# An antibody Fv against an Azospirillum DUF882 protein

A lone cysteine, set in a loop beside a leucine, is the most distinctive residue of this site on the DUF882 domain-containing protein from Azospirillum. Around it, hydrophobic side chains mix with charged ones, many of them arginines.

Target sequence: MDQPAAAALTRRGIFGLGAAVAVGVCDSRSAAAWEPAPERTLRIYNCLTGESFDGIYWAEGRPVAEAMARIDWVLRDHRSDDCHRIDLALLNRLSEMQEKLDSQHPFEVLSAFRSQETNRRVKGAATGSLHLQGRAVDLRLQGRRAVDLYRCALSFGDGGAGCYAKRNFVHVDTGPTRRWMGA

Starting Fv: VH: EVQLVQSGAEVKKPGASVKVSCKASGYTFDFYFMHWVRQAPGQGLEWIGGIMIVIEETYYRRKFQGRVTMTADTSTSTVYMELSSLRSEDTAVYYCARPDSETGGGWSRLGYWGQGTLVTVSS VL: DVQVTQSPSSLSASVGDRVTITCRSSQSVLTSDGKNRLSWYLHKPGKAPQLLIYDASTRASGVPDRFSGSGSGTDFTLTISSLQPEDFATYYCLQRQGAQGTFGQGTKVEIK

The two are predicted to dock like this:
């Protein structure tokens, strides 16, 4: 199966495939080949507060409630301490990026959730910014260039991504697919 | 070599404003936060606030909220601190300070300092 | 609001003495990554402050081994193991809580 047909994977969830077309193959190994559900991890560091999260936020097919609350706190608005639930799709994207980049460093978060007041104070911020909804993050990574992070974000095909090469950060969001290069 | 060079001493009357500059060189200006700290005569150090230059976001000590404004000019690598509605208690030496860590969140690691700017507020 | 208190406010000592300065914060400075966000500075008249210790116990680059920091949570100590002539100055702790920073009031170390 890769190897969609062969022996590789006695161990992953598969949606709909069939597909590729190992679909419908009778599997004589069913009961004996149990594998644990995938876990999703995230490593983040808030540049302003010095607070961090490093752990599992998704396990056994659902979010880990304590981890989600801690992530919401780390990614809160720094001016007001207002928390907002961070979009799970954003966390999933960041986790996927972290795995693909294969770095032991956390993402260094410059900005995530913003209150209305904080958003008005950020030069160039849109009034409808996805930061207001907990759906966006501005980040960088030690040892990688912004363009490398940007290419990684692009490789997943959807969401918004902006590259600020001179300032060495990227914007990643879960809104409409769009791409830009900033100053 | 990292250098932070501040503007010269100023004398102001109560009620006026002062704008102190801090010109940075020897590093990539946008990569680091800049903080401001003051010391009044006979007093200890007091943190005023800081600016995350990369996105130009500011955060101030609560007692200065509403009287202080910090800005940055990336074309000249210069940070400004403006303090308004001056009182005699604002007489102090004002320092800019940069973290020694690129992560930006290490402002508790203020490794590089300007030479200080004396601001005197007198009637 | 966080209160940060240093003790003593001043002291007199001789070259070679061991000097201990304490810093107490009204709230824990321990962050979720297990680090204590507290730093120590040396300040002499007419000069800019100098970073000595960060994260409670890590010496900054170029700082002599006679300086050490310890403590956790709310209580912290700066130790100078053998005081040198260049060490008399005023010492400050700085603690961070969220985006806010608070200096202690300072400890003046004078040579007898």
């Amino acid at each position: 199966m890769d190897q969609p047909a062969a022996a590789a994977l006695t161990r992953r969830g598969i949606f709909g495939l069939g597909a590729a077309v190992a679909v419908g193959v009778c599997d004589s190994r069913s009961a004996a080949a149990w594998e644990p559900a995938p876990e999703r991890t995230l490593r983040i560091y808030n540049c302003l507060t010095g607070e961090s999260f490093d752990g599992i936020y998704w396990a056994e097919g659902r979010p880990v409630a304590e981890a989600m609350a801690r992530i919401d706190w780390v990614l809160r608005d720094h001016r007001s301490d207002d928390c907002h639930r961070i979009d799970l799709a954003l966390l999933n994207r960041l986790s996927e990026m972290q795995e693909k980049l294969d770095s032991q460093h956390p993402f260094e978060v410059l900005s995530a959730f913003r209150s209305q007041e904080t958003n008005r104070r950020v030069k160039g911020a849109a009034t409808g910014s996805l930061h207001l909804q907990g759906r966006a993050v501005d980040l960088r990574l030690q040892g990688r260039r912004a363009v490398d992070l940007y290419r990684c974000a692009l490789s997943f095909g959807d969401g918004g991504a902006g590259c600020y090469a001179k300032r060495n950060f990227v914007h990643v969001d879960t809104g409409p697919t769009r791409r830009w290069m900033g100053a | 070599e990292v250098q932070l060079v501040q503007s010269g001493a100023e004398v102001k009357k109560p009620g006026a404003s002062v704008k102190v500059s801090c010109k940075a060189s020897g590093y990539t200006f946008d990569f680091y936060f800049m903080h401001w700290v003051r010391q009044a005569p006979g007093q200890g150090l007091e943190w005023i606030g800081g600016i995350m230059i990369v996105i130009e976001e500011t955060y101030y000590r609560r007692k200065f909220q509403g009287r202080v404004t910090m800005t940055a000019d990336t074309s000249t690598s210069t940070v400004y601190m403006e303090l308004s509605s001056l009182r005699s208690e604002d007489t102090a030496v004002y320092y800019c300070a940069r973290p020694d860590s690129e992560t930006g969140g290490g402002w508790s690691r203020l490794g590089y300092w300007g030479q200080g700017t004396l601001v005197t507020v007198s009637s | 609001d966080v209160q940060v208190t240093q003790s003593p406010s001043s002291l007199s000592a001789s070259v070679g003495d061991r000097v201990t300065i304490t810093c107490r914060s009204s709230q824990s400075v321990l962050t979720s990554d297990g680090k204590n966000r507290l730093s120590w500075y040396l300040h002499k008249p007419g000069k800019a402050p100098q970073l000595l210790i960060y994260d409670a116990s890590t010496r900054a680059s170029g700082v002599p081994d006679r300086f050490s920091g310890s403590g956790s949570g709310t209580d912290f100590t700066l130790t100078i193991s053998s005081l040198q002539p260049e060490d008399f100055a005023t010492y400050y702790c700085l603690q961070r809580q969220g985006a806010q920073g608070t200096f202690g009031q300072g400890t003046k170390v004078e040579i007898k």

All structures and binding effects described here are computed predictions, not experimental measurements. Binder residues are labelled heavy or light, and all others belong to the target. Numbering is sequential along each chain and follows no antibody scheme. Each mutant is compared with the parent sequence, meaning the best design up to that point.

## The light-chain loops

Light Gly98Leu, in CDR-L3, is disfavored by the calculation. It puts a bulky hydrophobic residue in place of a flexible one, but neither the starting Fv nor the mutant can be placed reliably on the target, so contacts cannot explain the result.

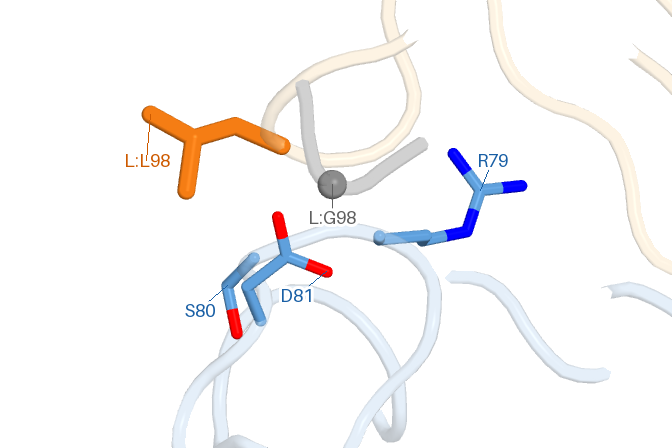
Light Gly98Leu near target Arg79, Ser80 and Asp81, with the old binder laid onto the new pose, the old side chain gray, the new one orange and target residues blue. Throughout, dashed lines are the polar contacts of just the one model drawn; the discussion ignores those that don't recur across predictions.

The calculation also disfavors light Asp33Gln, which removes a negative charge from CDR-L1. The binding geometry is again uncertain before and after, leaving no structural explanation. The starting Fv remains the parent sequence.

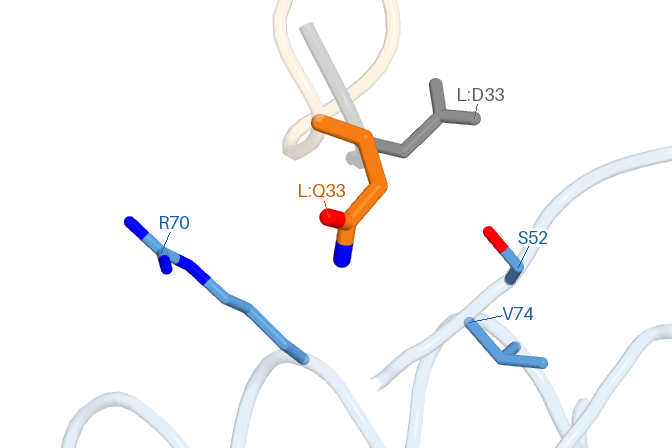
Light Asp33Gln near target Ser52, Arg70 and Val74, with the old binder laid onto the new pose.

## CDR-H2 beside Arg167

Heavy Val54Ala is strongly favored and becomes the parent sequence. With valine the complex has no dependable pose, whereas with alanine it has one, including a backbone hydrogen bond from this position to Arg167. A plausible inference is that branched valine is too bulky for the loop to approach so closely, while a methyl group fits.

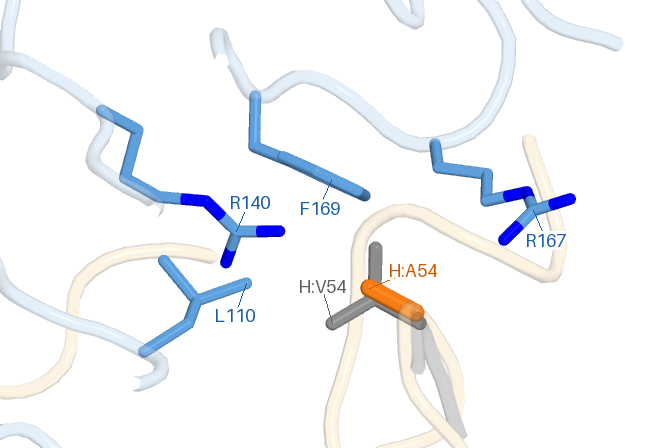
Heavy Val54Ala with target Leu110, Arg140, Arg167 and Phe169.

Heavy Ala54Gly is strongly disfavored, so alanine stays. The pose that held the hydrogen bond to Arg167 is no longer predicted with confidence. Glycine has the backbone atoms for that bond, which suggests that the alanine methyl matters in another way, perhaps by limiting the loop's flexibility.

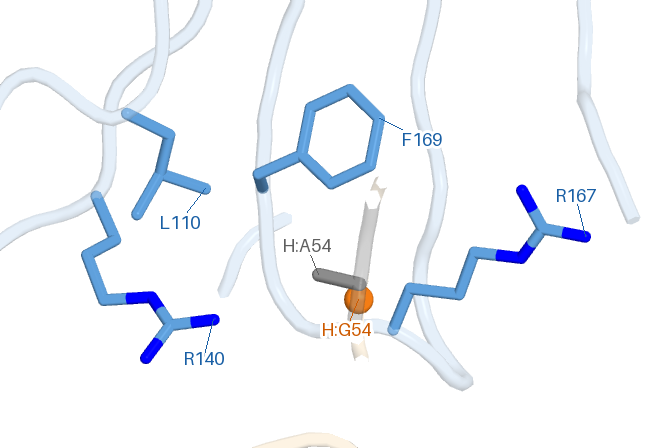
Heavy Ala54Gly with target Leu110, Arg140, Arg167 and Phe169.

## CDR-H3 between Cys47 and Arg140

The calculation strongly disfavors heavy Gly105Phe, and the mutation is dropped. The glycine only grazes Tyr45, and with phenylalanine the model finds no convincing placement for the Fv. There may be no room for a ring here, or the loop may need a backbone shape that glycine adopts more easily.

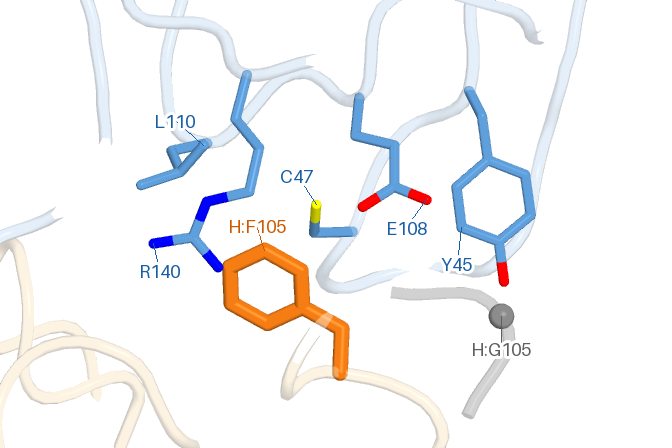
Heavy Gly105Phe laid onto the earlier design's pose, with target Tyr45, Cys47, Glu108, Leu110 and Arg140.

Heavy Glu102Arg is disfavored and is not carried forward. The glutamate sits at the edge of contact with Arg140, and its replacement brings a positive charge close to that arginine. Repulsion is the likely cost, and a new salt bridge elsewhere, between heavy Glu56 and Lys123, does not appear to offset it.

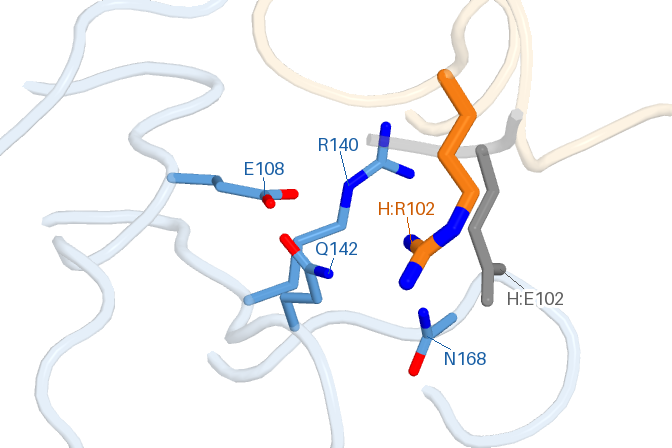
Heavy Glu102Arg with target Glu108, Arg140, Gln142 and Asn168.

With heavy Thr103Leu, the calculation strongly favors the mutant, which becomes the parent sequence. Threonine rests against Glu108, while leucine lies against Cys47, Leu110 and Arg140. Next door, heavy Glu102 gains a salt bridge with Arg140, although heavy Phe31 loses its backbone hydrogen bond to that residue. The gain probably reflects better coverage of a hydrophobic patch together with the new charge pair, but this mutant cannot separate the two.

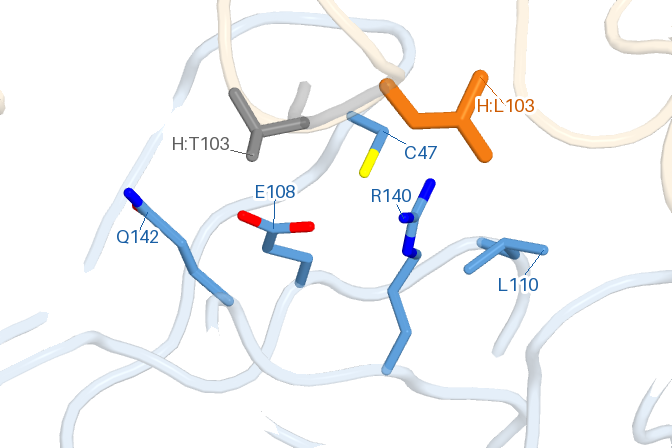
Heavy Thr103Leu with target Cys47, Glu108, Leu110 and Arg140.

## CDR-H2 from Leu110 to Arg79

Heavy Ile55Tyr is strongly disfavored, and isoleucine is retained. Isoleucine sits against the hydrophobic Leu110 and Phe169. Tyrosine keeps those partners, extends to Met1, Ser111, Val122 and Asp138, and hydrogen bonds to Arg114, Asp138 and the Met1 backbone. Meanwhile, heavy Ala54 loses its packing against Phe169. The added contacts do not explain the outcome, though fitting the large ring may disturb how the rest of the loop sits.

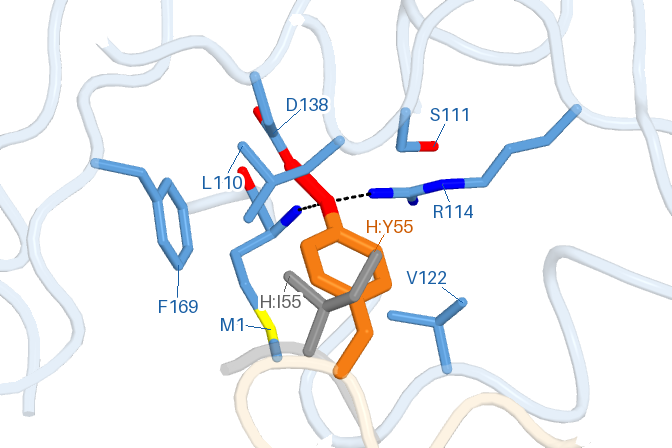
Heavy Ile55Tyr with target Met1, Leu110, Arg114, Asp138 and Phe169.

The calculation favors heavy Glu57Asp, which joins the parent sequence. Like glutamate, aspartate lies against His78, hydrogen bonds to it and forms a salt bridge with Arg79. It also contacts Val122, and heavy Ile55 gains a backbone-to-backbone hydrogen bond with Lys123. The shorter acid seems to let the loop settle closer while preserving the charge pair.

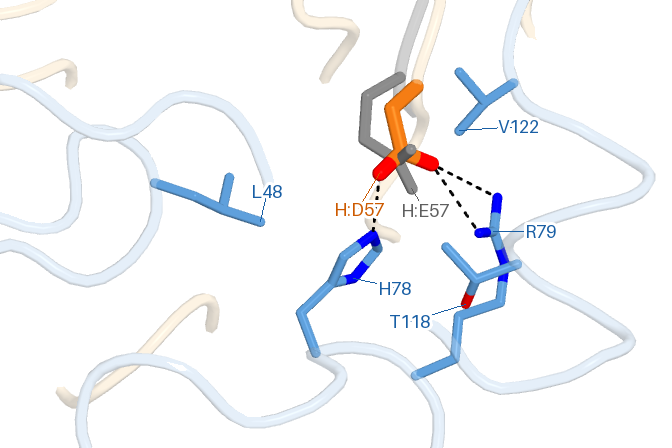
Heavy Glu57Asp with target His78, Arg79 and Val122.

Heavy Met52Asn comes out disfavored, leaving methionine in place. Methionine packs against Leu110, which the shorter, polar asparagine hardly reaches. The mutant also loses the heavy Ile55 backbone bond with Lys123, along with the packing of heavy Phe31 on Arg167 and heavy Asp57 on His78. In exchange, heavy Phe31 regains its backbone bond to Arg140 and heavy Leu103 meets Glu108. A long nonpolar side chain here probably both covers Leu110 and steadies nearby contacts.

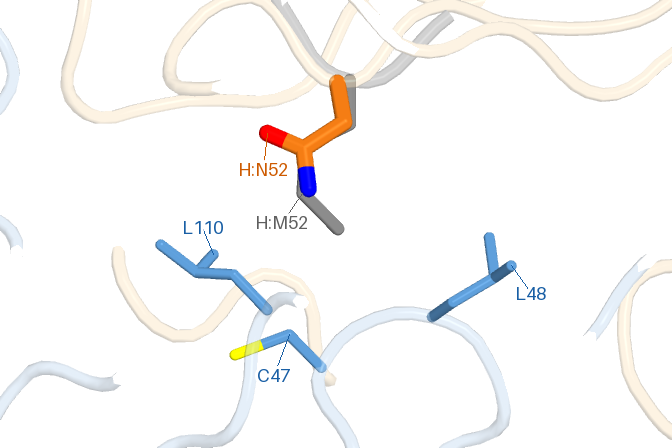
Heavy Met52Asn with target Cys47, Leu48 and Leu110.

The calculation is essentially indifferent to heavy Glu56Ile, so the parent sequence keeps glutamate. Both side chains lie against Lys123, but only glutamate forms a salt bridge with it. That bridge apparently adds little, as is common when water competes for the charges.

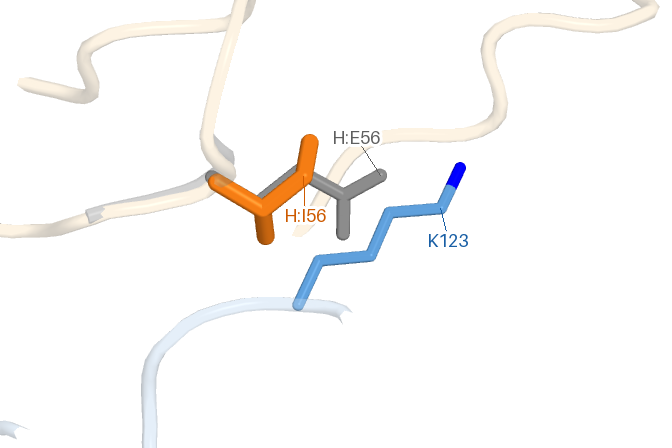
Heavy Glu56Ile with target Lys123.

Heavy Tyr59Lys is disfavored by the calculation and set aside. The tyrosine ring covers Leu48, and lysine trades that contact for a hydrogen bond to the His78 backbone. A polar bond from a flexible side chain is probably poor compensation for hydrophobic packing, particularly when it adds positive charge near Arg79.

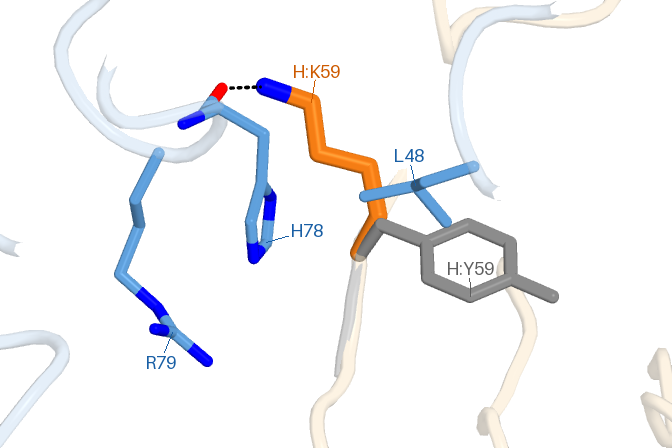
Heavy Tyr59Lys with target Leu48, His78 and Arg79.

## The heavy-chain loops around Leu110 and Phe169

In CDR-H3, the calculation disfavors heavy Leu103Pro, and leucine stays. Leucine is seated against Cys47 and Leu110, whereas proline only brushes Tyr45 and Cys47. Heavy Glu102 loses its salt bridge with Arg140, and heavy Phe31 exchanges packing on Arg167 for a backbone hydrogen bond to Arg140. The resemblance to the threonine version suggests that this position needs enough nonpolar reach to meet Leu110.

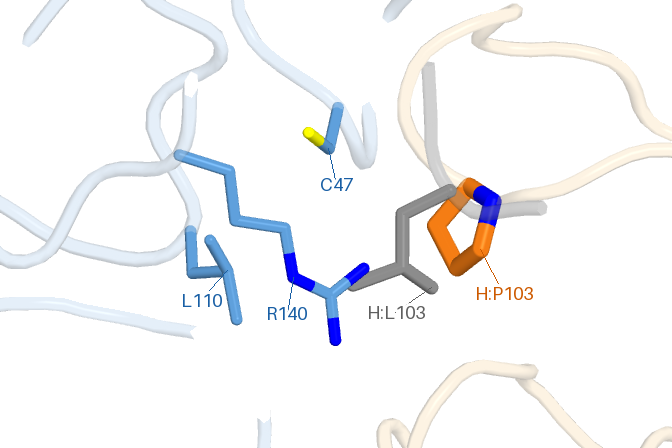
Heavy Leu103Pro with target Cys47, Leu110 and Arg140.

Heavy Ile55Thr, in CDR-H2, is about neutral and leaves the parent sequence unchanged. Threonine keeps the Leu110 contact and the backbone bond with Lys123 but gives up Phe169, while heavy Met52 picks up Leu48. Taken with the tyrosine mutant, this suggests that a compact, branched shape matters more here than a fully hydrophobic side chain.

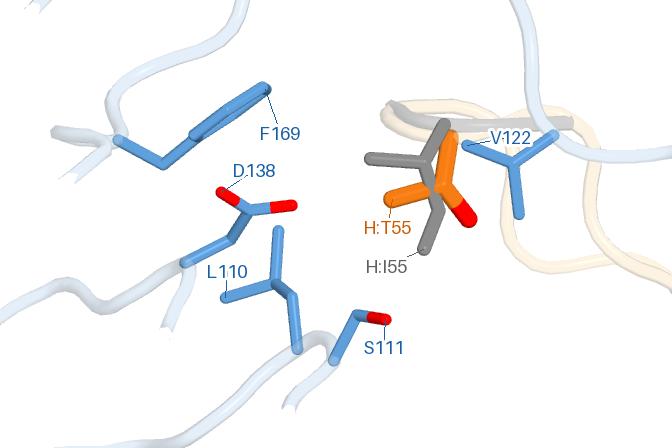
Heavy Ile55Thr with target Leu110, Val122 and Phe169.

Heavy Ala54Leu is strongly disfavored and is not kept. Leucine preserves the backbone hydrogen bond to Arg167 and adds packing against Leu110, Arg167 and Phe169. Elsewhere, heavy Thr58 gains a backbone bond to His78, but heavy Asp30 no longer rests on Arg167, nor heavy Asp57 on His78. As with valine, excess bulk is the likely problem, here apparently shifting the surrounding interface.

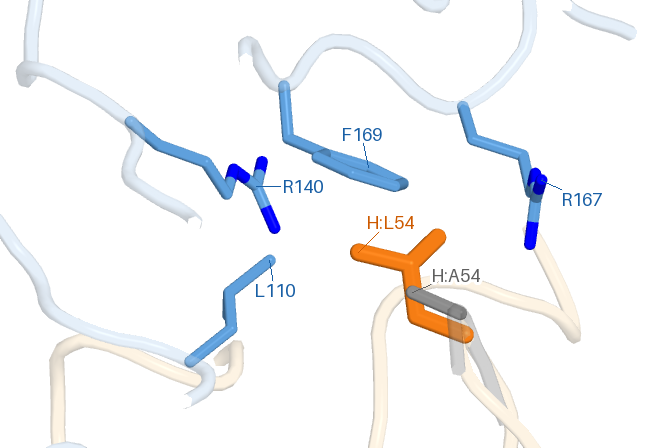
Heavy Ala54Leu with target Leu110, Arg140, Arg167 and Phe169.

## The whole interface

The best design of the series is heavy Val54Ala/Glu57Asp/Thr103Leu, with the light chain unchanged. The calculation strongly favors it over the starting Fv and predicts its interface with confidence.

Final Fv: VH: EVQLVQSGAEVKKPGASVKVSCKASGYTFDFYFMHWVRQAPGQGLEWIGGIMIAIEDTYYRRKFQGRVTMTADTSTSTVYMELSSLRSEDTAVYYCARPDSELGGGWSRLGYWGQGTLVTVSS VL: DVQVTQSPSSLSASVGDRVTITCRSSQSVLTSDGKNRLSWYLHKPGKAPQLLIYDASTRASGVPDRFSGSGSGTDFTLTISSLQPEDFATYYCLQRQGAQGTFGQGTKVEIK

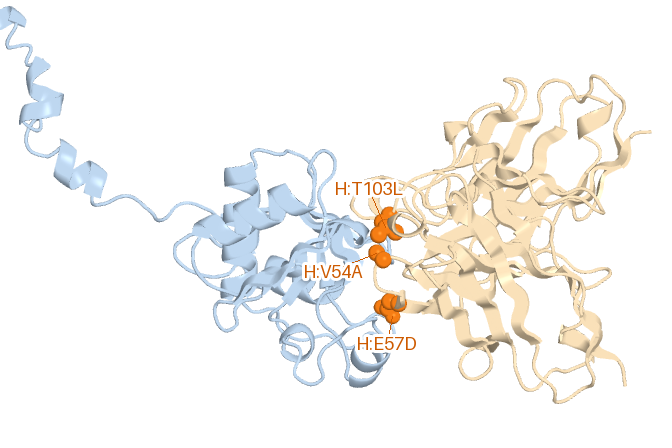
The whole final complex, with the target pale blue, the binder pale orange and the side chains that differ from the start as orange spheres.

The predictions favor a binder that covers Cys47, Leu48 and Leu110 with nonpolar side chains. Heavy Leu103, Met52 and Tyr59 serve this purpose, and each is preferred to the shorter or more polar alternatives tried. Beside Arg167 and Phe169, size appears decisive. Heavy position 54 does best as alanine, and heavy position 55 accepts isoleucine or threonine.

Around that patch, the predictions favor acids facing arginines: heavy Glu102 at Arg140, and aspartate over glutamate at heavy position 57, by His78 and Arg79. The charge at heavy position 56 appears optional.

Other modelled contacts are untested by mutation. Heavy Asp30 pairs with Lys166, heavy Phe31 lies on Arg167 and Asn168, heavy Phe33 covers Cys47 and Leu48, and heavy Thr58 hydrogen bonds to Arg79. Heavy Trp107 and light Arg96 bond to the backbone of the cysteine loop, light Ala99 meets Leu48, and light Ser32 bonds to Ser52 and Arg70.

The predictions argue most strongly against glycine, valine or leucine at heavy position 54, tyrosine at heavy 55 and phenylalanine at heavy 105. They also disfavor the positive charges tried at heavy 59 and 102. On this surface, extra contacts from a larger side chain are no guarantee of better predicted binding, so each mutation is best judged together with what its neighbors gain and lose.